The binder covers a surface of alpha-acetolactate decarboxylase where helices, strands and loops meet, bringing a patch of hydrophobic side chains together with many charged neighbours, most of them acidic. Everything said here about binding, from the structures to the outcomes, comes from computational prediction rather than measurement.

The target's sequence is: MSNKEKLTIHQTSTMIALLDGVFDGVVTYKDLAKKGDFGIGTFNQLDGEMIAFDGEFYHIADGKAAPISEDAKTPFAIMTTFYEDISYRVEKEMNREQLETLMNELIPSPNLFYAVRIDGKFKEVKTRTVAKQEKPYPSMVDAAADQPTFTSSDVNGTLAGFYTPEYSSGIGVPGYHLHFIDEYKKEGGHVLDVSVQDVTIQICKKTKLNLNLSETSEFLSANLEDHDVEEEIATAE

The starting design, a helical minibinder of 69 residues, is: SALRRVILMLFDIGPFAEASAYKRSLRRVLGEDLSEEELDEMVAAFRKHPKNLSKAAAEIVRIYRRHRR

Folding the sequences together gives this model.
């Protein structure tokens, strides 16, 4: 594997397009598996959460995990090749704030992207899974408003995801964006909150972003502009 | 923009987190100079609109900007 390739994130679409309701799957996870062995994402029609590590891909719907279907597609996914870089063992209980503070100390700069993997024993993991949508698609915020949440206590498993720097907001979710799956690959989802008990944190830096945008009419017509009319009005008063 | 950052935060953290989790996320997104009174008001604004996250985000941004213009 070339140095250039292991430092690259391959991302399909943007978070802001997903927020605007761009939910049609445009690429298969079979093809994305050629771009990396680690990632997170969703599925066609916002039909649940994806987590991948060690080249194994899982579909999590209604809190329940299973291997992905052969032809699974996604409107949004973040993929990379995970490699050994930073490793740190945590043998005491930490809540989410303590964990993120520690990870911020482990990374050399908040200005890079990072792939993050945490394996071990968790005191508590709170997750959400988005549910399949039908056209006309709502915004993702509206689609997620009533989605069920799940709490797992005293479980072993894996967190996988990415750190996105603040200047890349809209392309990704700034900060740590993580998905969870338990050790038996039966439960998981998008992480809303977590506390760890005995885990190993693995982080690898990423310095390149390969952003793959769609030419579908859905993507091309989406409202992706970021402007602040309210600030202009407030200033005038 | 502050509005887009708050929308992304509310989507990520979800509707049922404890007040302390919202406050941590708001400080991360909007800055460490938020007072406890501002944070309390922002959490209250969100909880006033639990099914309308776009309206909640707009109110949070208005609170943020009240003393910074």
């Amino acid at each position: 594997m070339s140095n250039k390739e292991k430092l690259t994130i391959h991302q399909t679409s943007t978070m802001i397009a997903l927020l605007d309701g761009v939910f049609d799957g445009v690429v298969t996870y079979k093809d994305l598996a050629k771009k990396g062995d680690f990632g997170i994402g969703t599925f066609n029609q916002l039909d649940g959460e994806m987590i991948a590590f060690d080249g194994e891909f899982y579909h999590i719907a209604d809190g329940k995990a299973a291997p992905i279907s052969e032809d699974a597609k996604t409107p949004f996914a973040i993929m990379t090749t995970f490699y050994e870089d930073i490793s740190y063992r945590v043998e005491k209980e930490m809540n989410r704030e303590q964990l993120e503070t520690l990870m911020n100390e482990l990374i050399p700069s908040p200005n890079l992207f990072y792939a993050v993997r945490i394996d071990g024993k968790f005191k508590e993991v709170k997750t959400r899974t988005v549910a399949k949508q039908e056209k006309p698609y709502p915004s993702m915020v509206d689609a997620a408003a009533d989605q069920p949440t799940f709490t797992s206590s005293d479980v072993n498993g894996t967190l996988a995801g990415f750190y996105t720097p603040e200047y890349s907001s809209g392309i990704g979710v700034p900060g740590y964006h993580l998905h969870f799956i338990d050790e038996y690959k039966k439960e998981g989802g998008h992480v809303l909150d977590v506390s760890v008990q005995d885990v190993t944190i693995q982080i690898c830096k990423k310095t390149k972003l390969n952003l793959n945008l769609s030419e579908t009419s859905e993507f091309l017509s989406a409202n992706l502009e970021d402007h602040d009319v309210e600030e202009e009005i407030a200033t005038a008063e | 923009s502050a509005l887009r950052r708050v929308i992304l935060m509310l989507f990520d953290i979800g509707p049922f987190a404890e007040a302390s989790a919202y406050k941590r996320s708001l400080r991360r997104v909007l800055g460490e100079d938020l007072s406890e009174e501002e944070l309390d008001e922002m959490v209250a604004a969100f909880r006033k609109h639990p099914k309308n996250l776009s309206k909640a985000a707009a109110e949070i941004v208005r609170i943020y900007r009240r003393h910074r213009r």

Each mutant is made from the best design so far, called the parent, and compared with it. Substitutions are always in the binder.

## Positions 5 and 12

The binder's Arg5 grazes the target's Glu166 and Ser169, while Asp12 rests against the target's Val173 and hydrogen-bonds to its His190. Do lysine in place of Arg5 and glutamine in place of Asp12 leave the target bound more firmly?

No, it is predicted to be held about as firmly, and the parent stays. Lys5 finds no lasting partner. Gln12 trades the His190 bonds for one to the backbone of the target's Tyr176, and the binder's Phe11 settles against His190. Gains and losses may cancel.

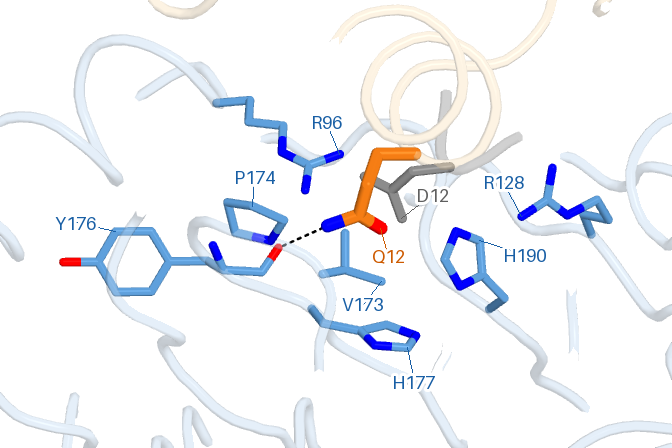
Glutamine (orange) in place of Asp12 (gray), with target residues including Val173, Tyr176 and His190 in blue. These views use one predicted model apiece and draw its polar contacts as dashes; the text follows the consensus of the predictions, so the two can differ.

## Positions 4 and 62

The binder's Arg4 lies against the target's Ile16 and Asp226 and hydrogen-bonds to its Leu224 backbone; Arg62 has no regular partner. What is the verdict on asparagine in place of Arg4 with histidine in place of Arg62?

Neutral, by prediction, so neither is kept. Asn4 retains the packing and bonds to Asp226 instead, while His62 meets the target's Ile233. Position 4 apparently does not need a long, positive side chain.

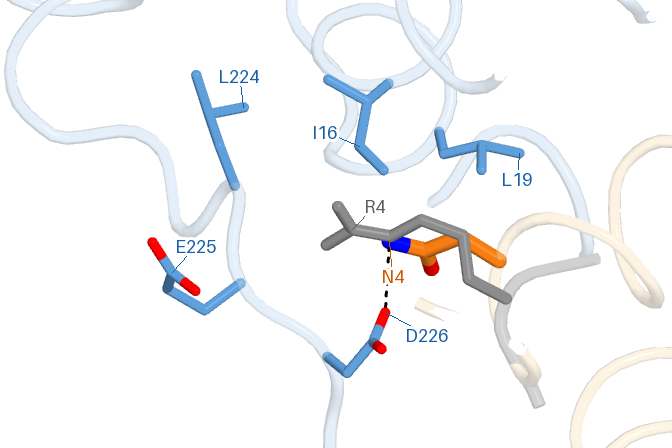
Asparagine in place of Arg4, with the target's Ile16, Leu224 and Asp226.

## Positions 15 and 28

The binder's Pro15 brushes the target's Ala145, and Arg28 just reaches the target's Glu166 and Gly175. With isoleucine in place of Pro15 and phenylalanine in place of Arg28, would binding get stronger?

No, it is predicted to weaken, and the parent stays. The mutant cannot be placed reliably, so its contacts are unknown. Losing a loop-stiffening proline or a positive charge near glutamate could be responsible.

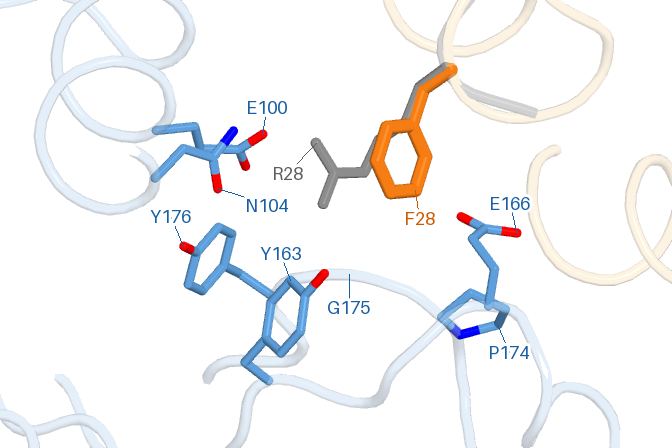
Phenylalanine in place of Arg28, laid onto the parent's pose, with the target's Glu166, Pro174 and Gly175.

## Positions 12 and 21

The binder's Asp12 engages the target's Val173 and His190, whereas Ala21 makes no lasting contact. Is a mutant with glutamine in place of Asp12 and arginine in place of Ala21 worth synthesizing for tighter binding?

Yes, likely so: it is predicted to bind better and becomes the parent. Gln12 again bonds to the target's Tyr176 backbone. Arg21 forms a salt bridge with the target's Asp193 and bonds to its Leu192 backbone, despite the like charge of its nearby Arg96. The earlier neutral result with Gln12 points toward the arginine, though neither substitution is tested alone.

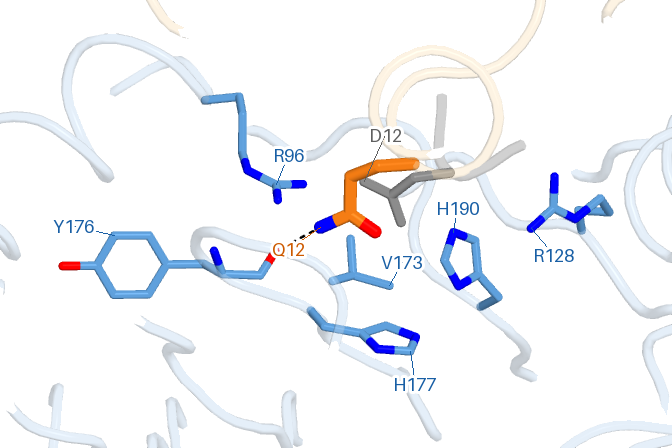
Glutamine in place of Asp12, with the target's Arg96, Val173, Tyr176 and His190.

## Positions 7 and 65

The binder's Ile7 leans on the target's Leu19, and Arg65 forms a salt bridge with the target's Glu230. What is the effect on binding of tyrosine in place of Ile7 with methionine in place of Arg65?

Strongly negative in the prediction, so both are dropped. No trustworthy arrangement of the complex emerges. Tyrosine may crowd the hydrophobic patch, and uncharged methionine cannot keep the salt bridge.

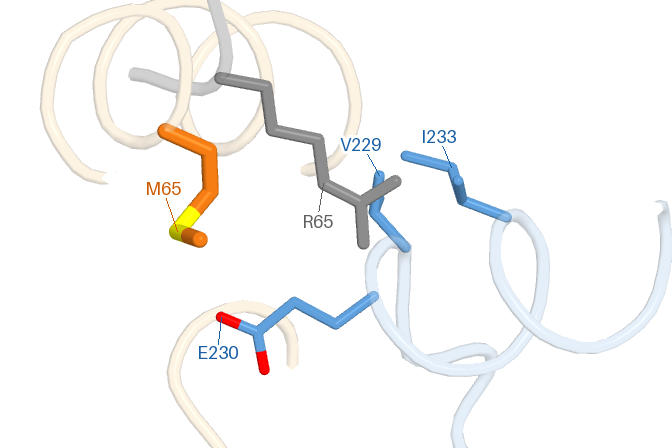
Methionine in place of Arg65, with the target's Val229, Glu230 and Ile233.

## Position 7

Alanine in place of Ile7 trims the side chain touching the target's Leu19 to a methyl group. Is binding weaker or stronger?

Neither, as computed, and the parent stays. Ala7 only skims the target's Val141, which suggests that isoleucine's bulk is dispensable.

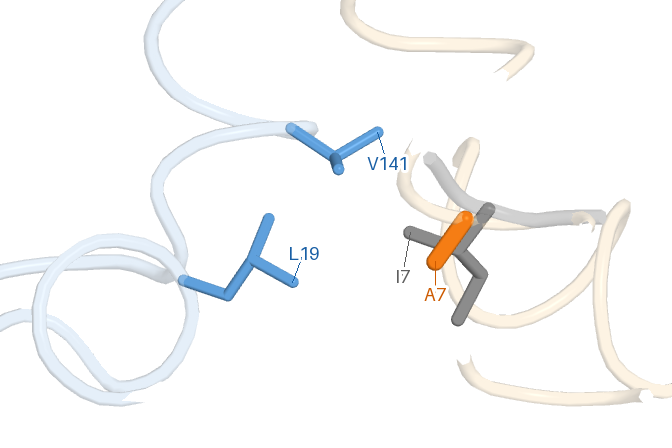
Alanine in place of Ile7, with the target's Leu19 and Val141.

## Positions 28 and 58

In this parent, Arg28 forms a salt bridge with the target's Glu166, and Ala58 grazes the target's Ala236. Do histidine in place of Arg28 and lysine in place of Ala58 give a firmer hold?

No, the predicted hold is less firm, and neither is kept. The pose is too uncertain to read. Histidine, shorter and mostly uncharged, probably loses the salt bridge, though lysine might also fit poorly.

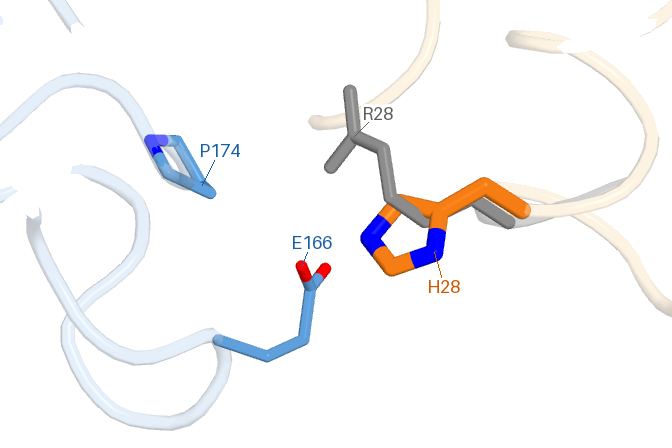
Histidine in place of Arg28, with the target's Glu166 and Pro174.

## Positions 7 and 61

The binder's Ile7 touches the target's Leu19, and Val61, on the fourth helix, sits against the target's Ile233. What is the verdict on tyrosine in place of Ile7 with phenylalanine in place of Val61?

Detrimental, according to the prediction, so the parent stays. Without a dependable pose, crowding by the rings is only an inference. Both mutants carrying Tyr7 lose ground, but each has a second substitution.

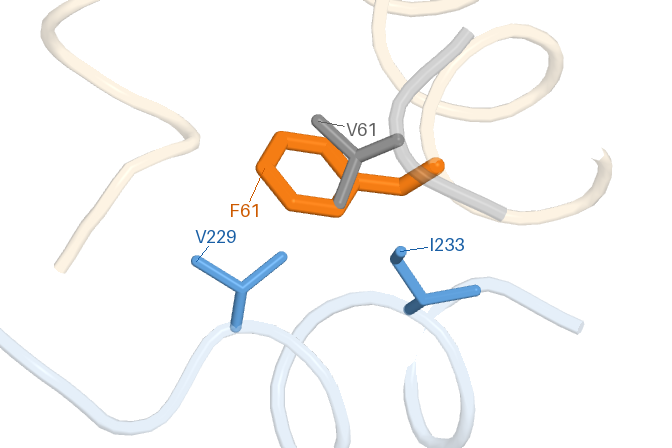
Phenylalanine in place of Val61, with the target's Val229 and Ile233.

## Positions 16 and 52

In the binder's loops, Phe16 rests on the target's Thr149 and Asn52 brushes the target's Asp142. If the binder carried aspartate in place of Phe16 and lysine in place of Asn52, would binding get stronger?

Yes, it is predicted to strengthen, and this mutant becomes the parent. Asp16 only just reaches the target's Lys126, as Lys52 does Asp142. Such light contacts explain little, but each puts opposite charges near one another, so longer-range attraction may help.

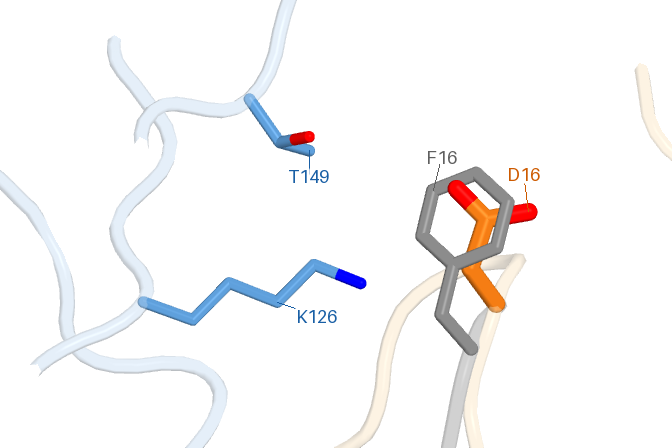
Aspartate in place of Phe16, with the target's Lys126 and Thr149.

## Positions 13 and 61

The binder's Ile13 skims the target's Leu192, and Val61 now nestles against the target's Val229 and Ile233. Is leucine in place of Ile13 with isoleucine in place of Val61 worth making for tighter binding?

No, it is expected to bind worse and is set aside. Leu13 still skims Leu192, but Ile61 loses Val229. Elsewhere, the binder's Ile7 leaves the target's Val141, while Arg5 gains a salt bridge to the target's Glu166. Even similar side chains may shift how the helices sit.

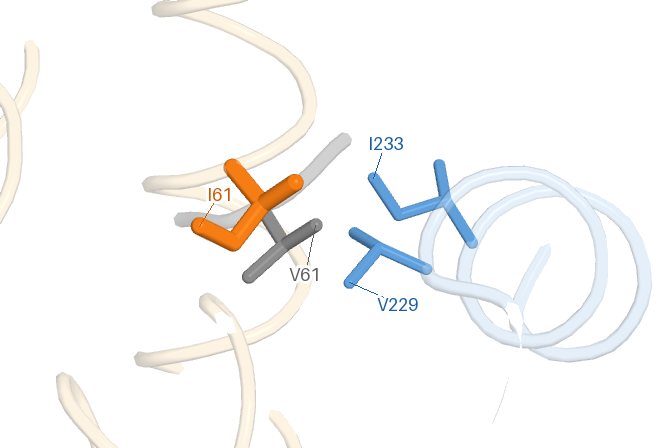
Isoleucine in place of Val61, with the target's Val229 and Ile233.

## Positions 1 and 58

The binder's Ser1 hydrogen-bonds to the target's Asp226 through both backbone and side chain, and Ala58 grazes the target's Ile233. What effect do leucine in place of Ser1 and serine in place of Ala58 have on binding?

A strongly negative one, as modelled, and the parent stays. The mutant's placement is uncertain. Leucine has no hydroxyl to offer Asp226, and serine brings polarity toward a hydrophobic residue; either could matter.

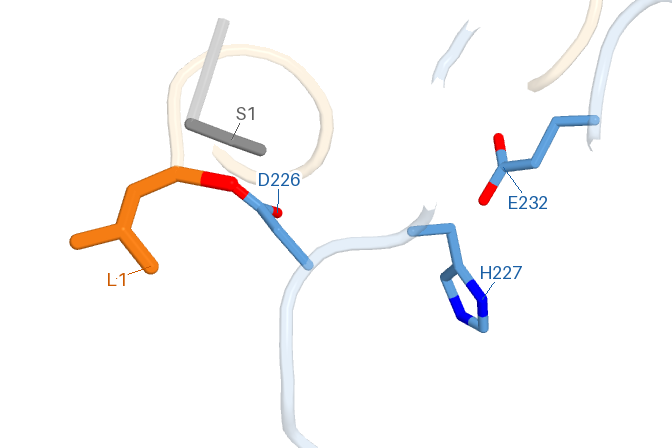
Leucine in place of Ser1, with the target's Asp226, His227 and Glu232.

## Positions 4 and 11

The binder's Arg4 touches the target's Ile16 and bonds to its Glu225 backbone. Phe11 sits among the target's Met15, Arg128, Met140, Val173 and His190. Is binding weaker or stronger with glutamate in place of Arg4 and tyrosine in place of Phe11?

Neither, by prediction, so the parent stays. Tyr11 keeps the ring's neighbours and adds the target's Ala144. Glu4 still touches Ile16 but lies near the target's like-charged Asp226, which loses its bond to the binder's Ser1 backbone. A new salt bridge from the binder's Arg5 to the target's Glu166 may compensate.

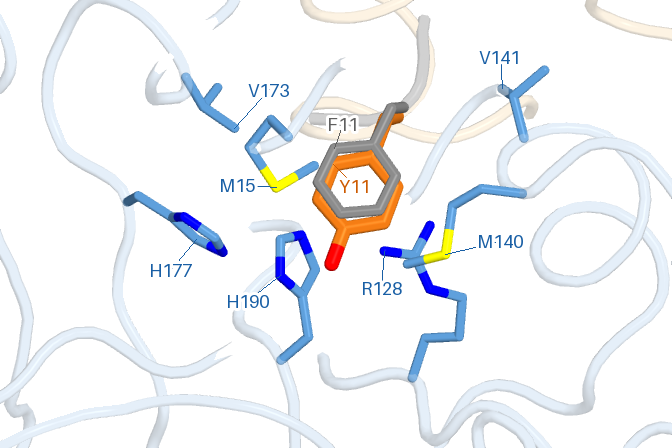
Tyrosine in place of Phe11, with the target's Met15, Arg128, Met140 and His190.

## Positions 13 and 52

The binder's Ile13 and Lys52 lightly touch the target's Leu192 and Asp142, respectively. Does tryptophan in place of each leave the target bound more firmly?

No, less firmly in the prediction, and both are dropped. No reliable pose shows why. The large rings may not fit, and position 52 loses its positive charge beside an aspartate.

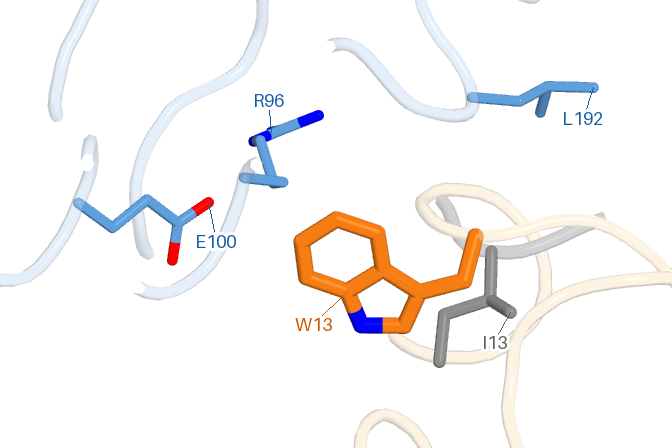
Tryptophan in place of Ile13, with the target's Arg96, Glu100 and Leu192.

## Positions 11 and 16

The binder's Phe11 fills its pocket, its backbone bonded to the target's Arg128, while Asp16 brushes the target's Lys126. What is the verdict on tyrosine in place of Phe11 with asparagine in place of Asp16?

Neutral, as computed, so the parent stays. Tyr11 reproduces phenylalanine's contacts, and Asn16 has no steady partner. The pocket seems to accept either ring, and the charge at position 16 looks inessential.

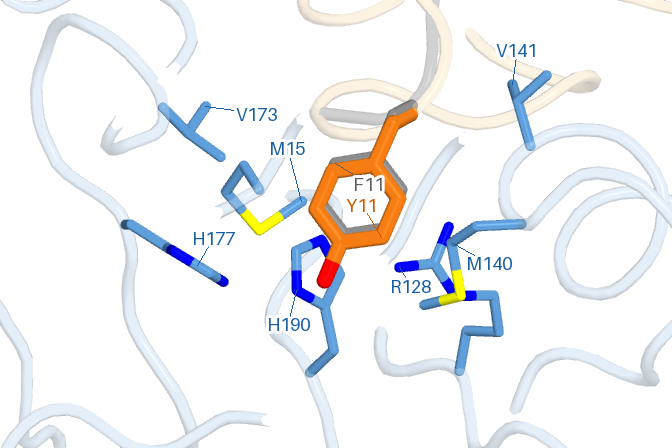
Tyrosine in place of Phe11, with the target's Arg128, Val173 and His190.

## Positions 4 and 7

On the binder's first helix, Arg4 contacts the target's Ile16 and Glu225, and Ile7 presses on the target's Leu19 and Val141. With asparagine in place of Arg4 and alanine in place of Ile7, would binding get stronger?

Yes, it is predicted to get much stronger, and this mutant becomes the parent. Asn4 lies against Ile16 and Leu19, and Ala7 also meets Leu19. The binder's Phe11 gains Val141 and its Leu3 moves from the target's Glu232 to His227, though its Arg21 loses the salt bridge.

Two smaller side chains a turn apart may let the helix seat better. Each appears in an earlier neutral mutant, so the gain probably depends on their pairing or on the changed parent.

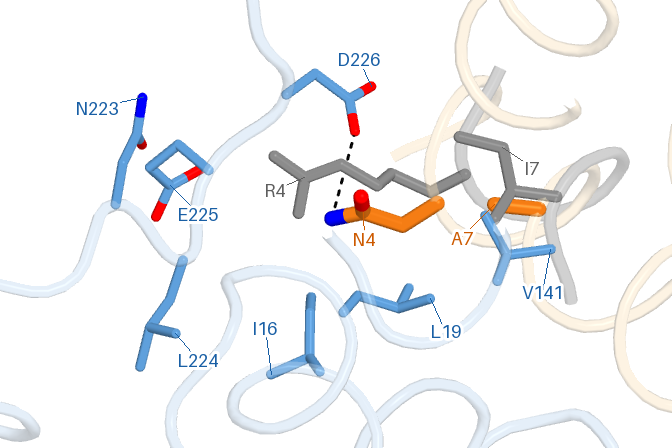
Asparagine in place of Arg4 and alanine in place of Ile7, with the target's Ile16, Leu19, Val141 and Glu225.

## Position 54

The binder's Ser54 hydrogen-bonds to the target's Asp142 through both backbone and hydroxyl. Is threonine in place of Ser54 worth synthesizing for tighter binding?

Probably not; predicted binding looks unchanged, and serine stays. Thr54 keeps both bonds and adds packing against Asp142. Losses elsewhere, including the binder's Ala7 and Phe11 contacts with the target's Leu19 and Met15, may offset that.

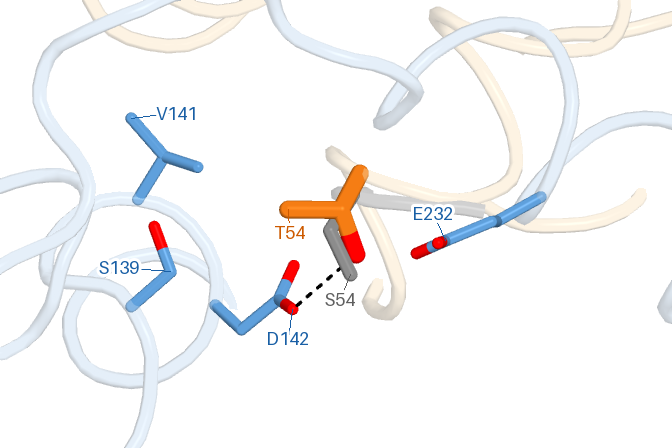
Threonine in place of Ser54, with the target's Asp142 and Glu232.

## Positions 59 and 61

The binder's Glu59 lies against the target's Ile233, and Val61 against the target's Val229. What is the effect of phenylalanine in place of Glu59 with leucine in place of Val61?

Strongly negative for predicted binding, so neither is kept. Both positions retain their partners, leaving the drop unexplained locally. Farther away, the binder's Ala7 and Lys52 lose their packing with the target's Leu19 and Asp142, hinting that added bulk shifts the whole binder.

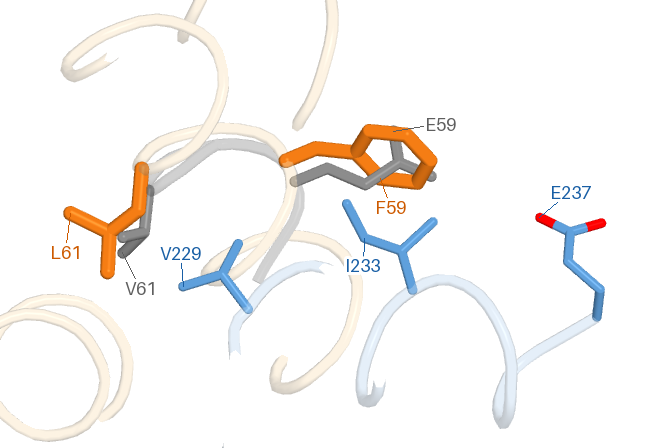
Phenylalanine in place of Glu59 and leucine in place of Val61, with the target's Val229, Ile233 and Glu237.

## Position 46

The binder's Phe46, on the third helix, makes no lasting contact with the target. Is binding weaker or stronger with isoleucine in place of Phe46?

Stronger, by prediction, and the substitution is carried forward. Ile46 has no steady target partner either, so contacts do not explain the gain. A change in the binder's own packing is one possibility.

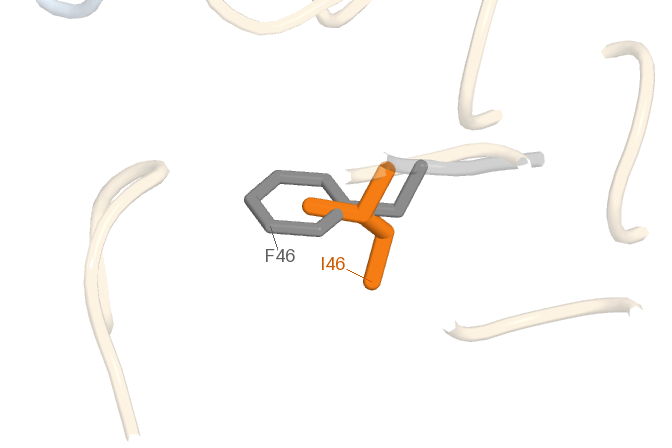
Isoleucine in place of Phe46, with no target residue near enough to draw.

## What the target favors

The best design overall carries Asn4, Ala7, Gln12, Asp16, Arg21, Ile46 and Lys52. Its interface is confidently modelled, and it is predicted to bind far better than the starting design.

Its sequence is: SALNRVALMLFQIGPDAEASRYKRSLRRVLGEDLSEEELDEMVAAIRKHPKKLSKAAAEIVRIYRRHRR

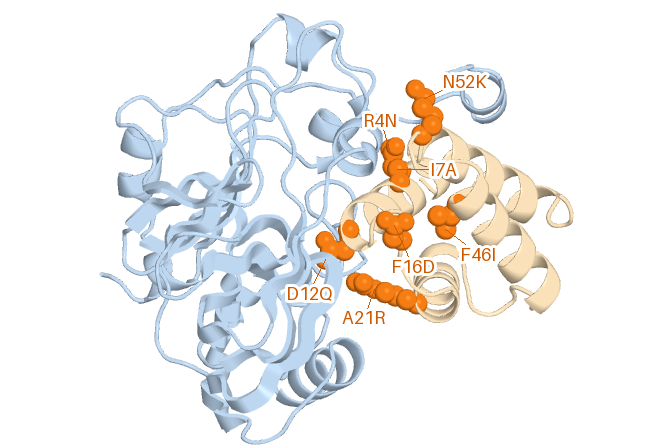
The whole final complex, with the target pale blue, the binder pale orange and side chains that differ from the start as orange spheres.

The predictions favor a first helix that lays Leu8 on the target's Met15 and Leu19 and puts an aromatic ring at position 11 among the target's Arg128, Met140, Val173 and His190. Compact side chains at positions 4 and 7 do best together, and glutamine at 12 reaches the target's Tyr176 backbone.

Around this core, they favor partners for the target's acids. The binder's Arg24, Arg28, Lys51, Lys52 and Arg62 pair with the target's Glu97, Glu166, Asp146, Asp142 and Glu230, respectively, while small hydroxyl side chains at positions 1 and 54 bond to the target's Asp226 and Asp142. On the fourth helix, Leu53 covers the target's Val141 and Ala145, and Ala58 and Val61 fit against the target's Ile233 and Val229.

The predictions disfavor mutants that enlarge positions 7, 58 or 61, or that replace the binder's Ser1, Ile13 or Arg28. All of those warnings come from paired substitutions, so the share of any single position remains uncertain.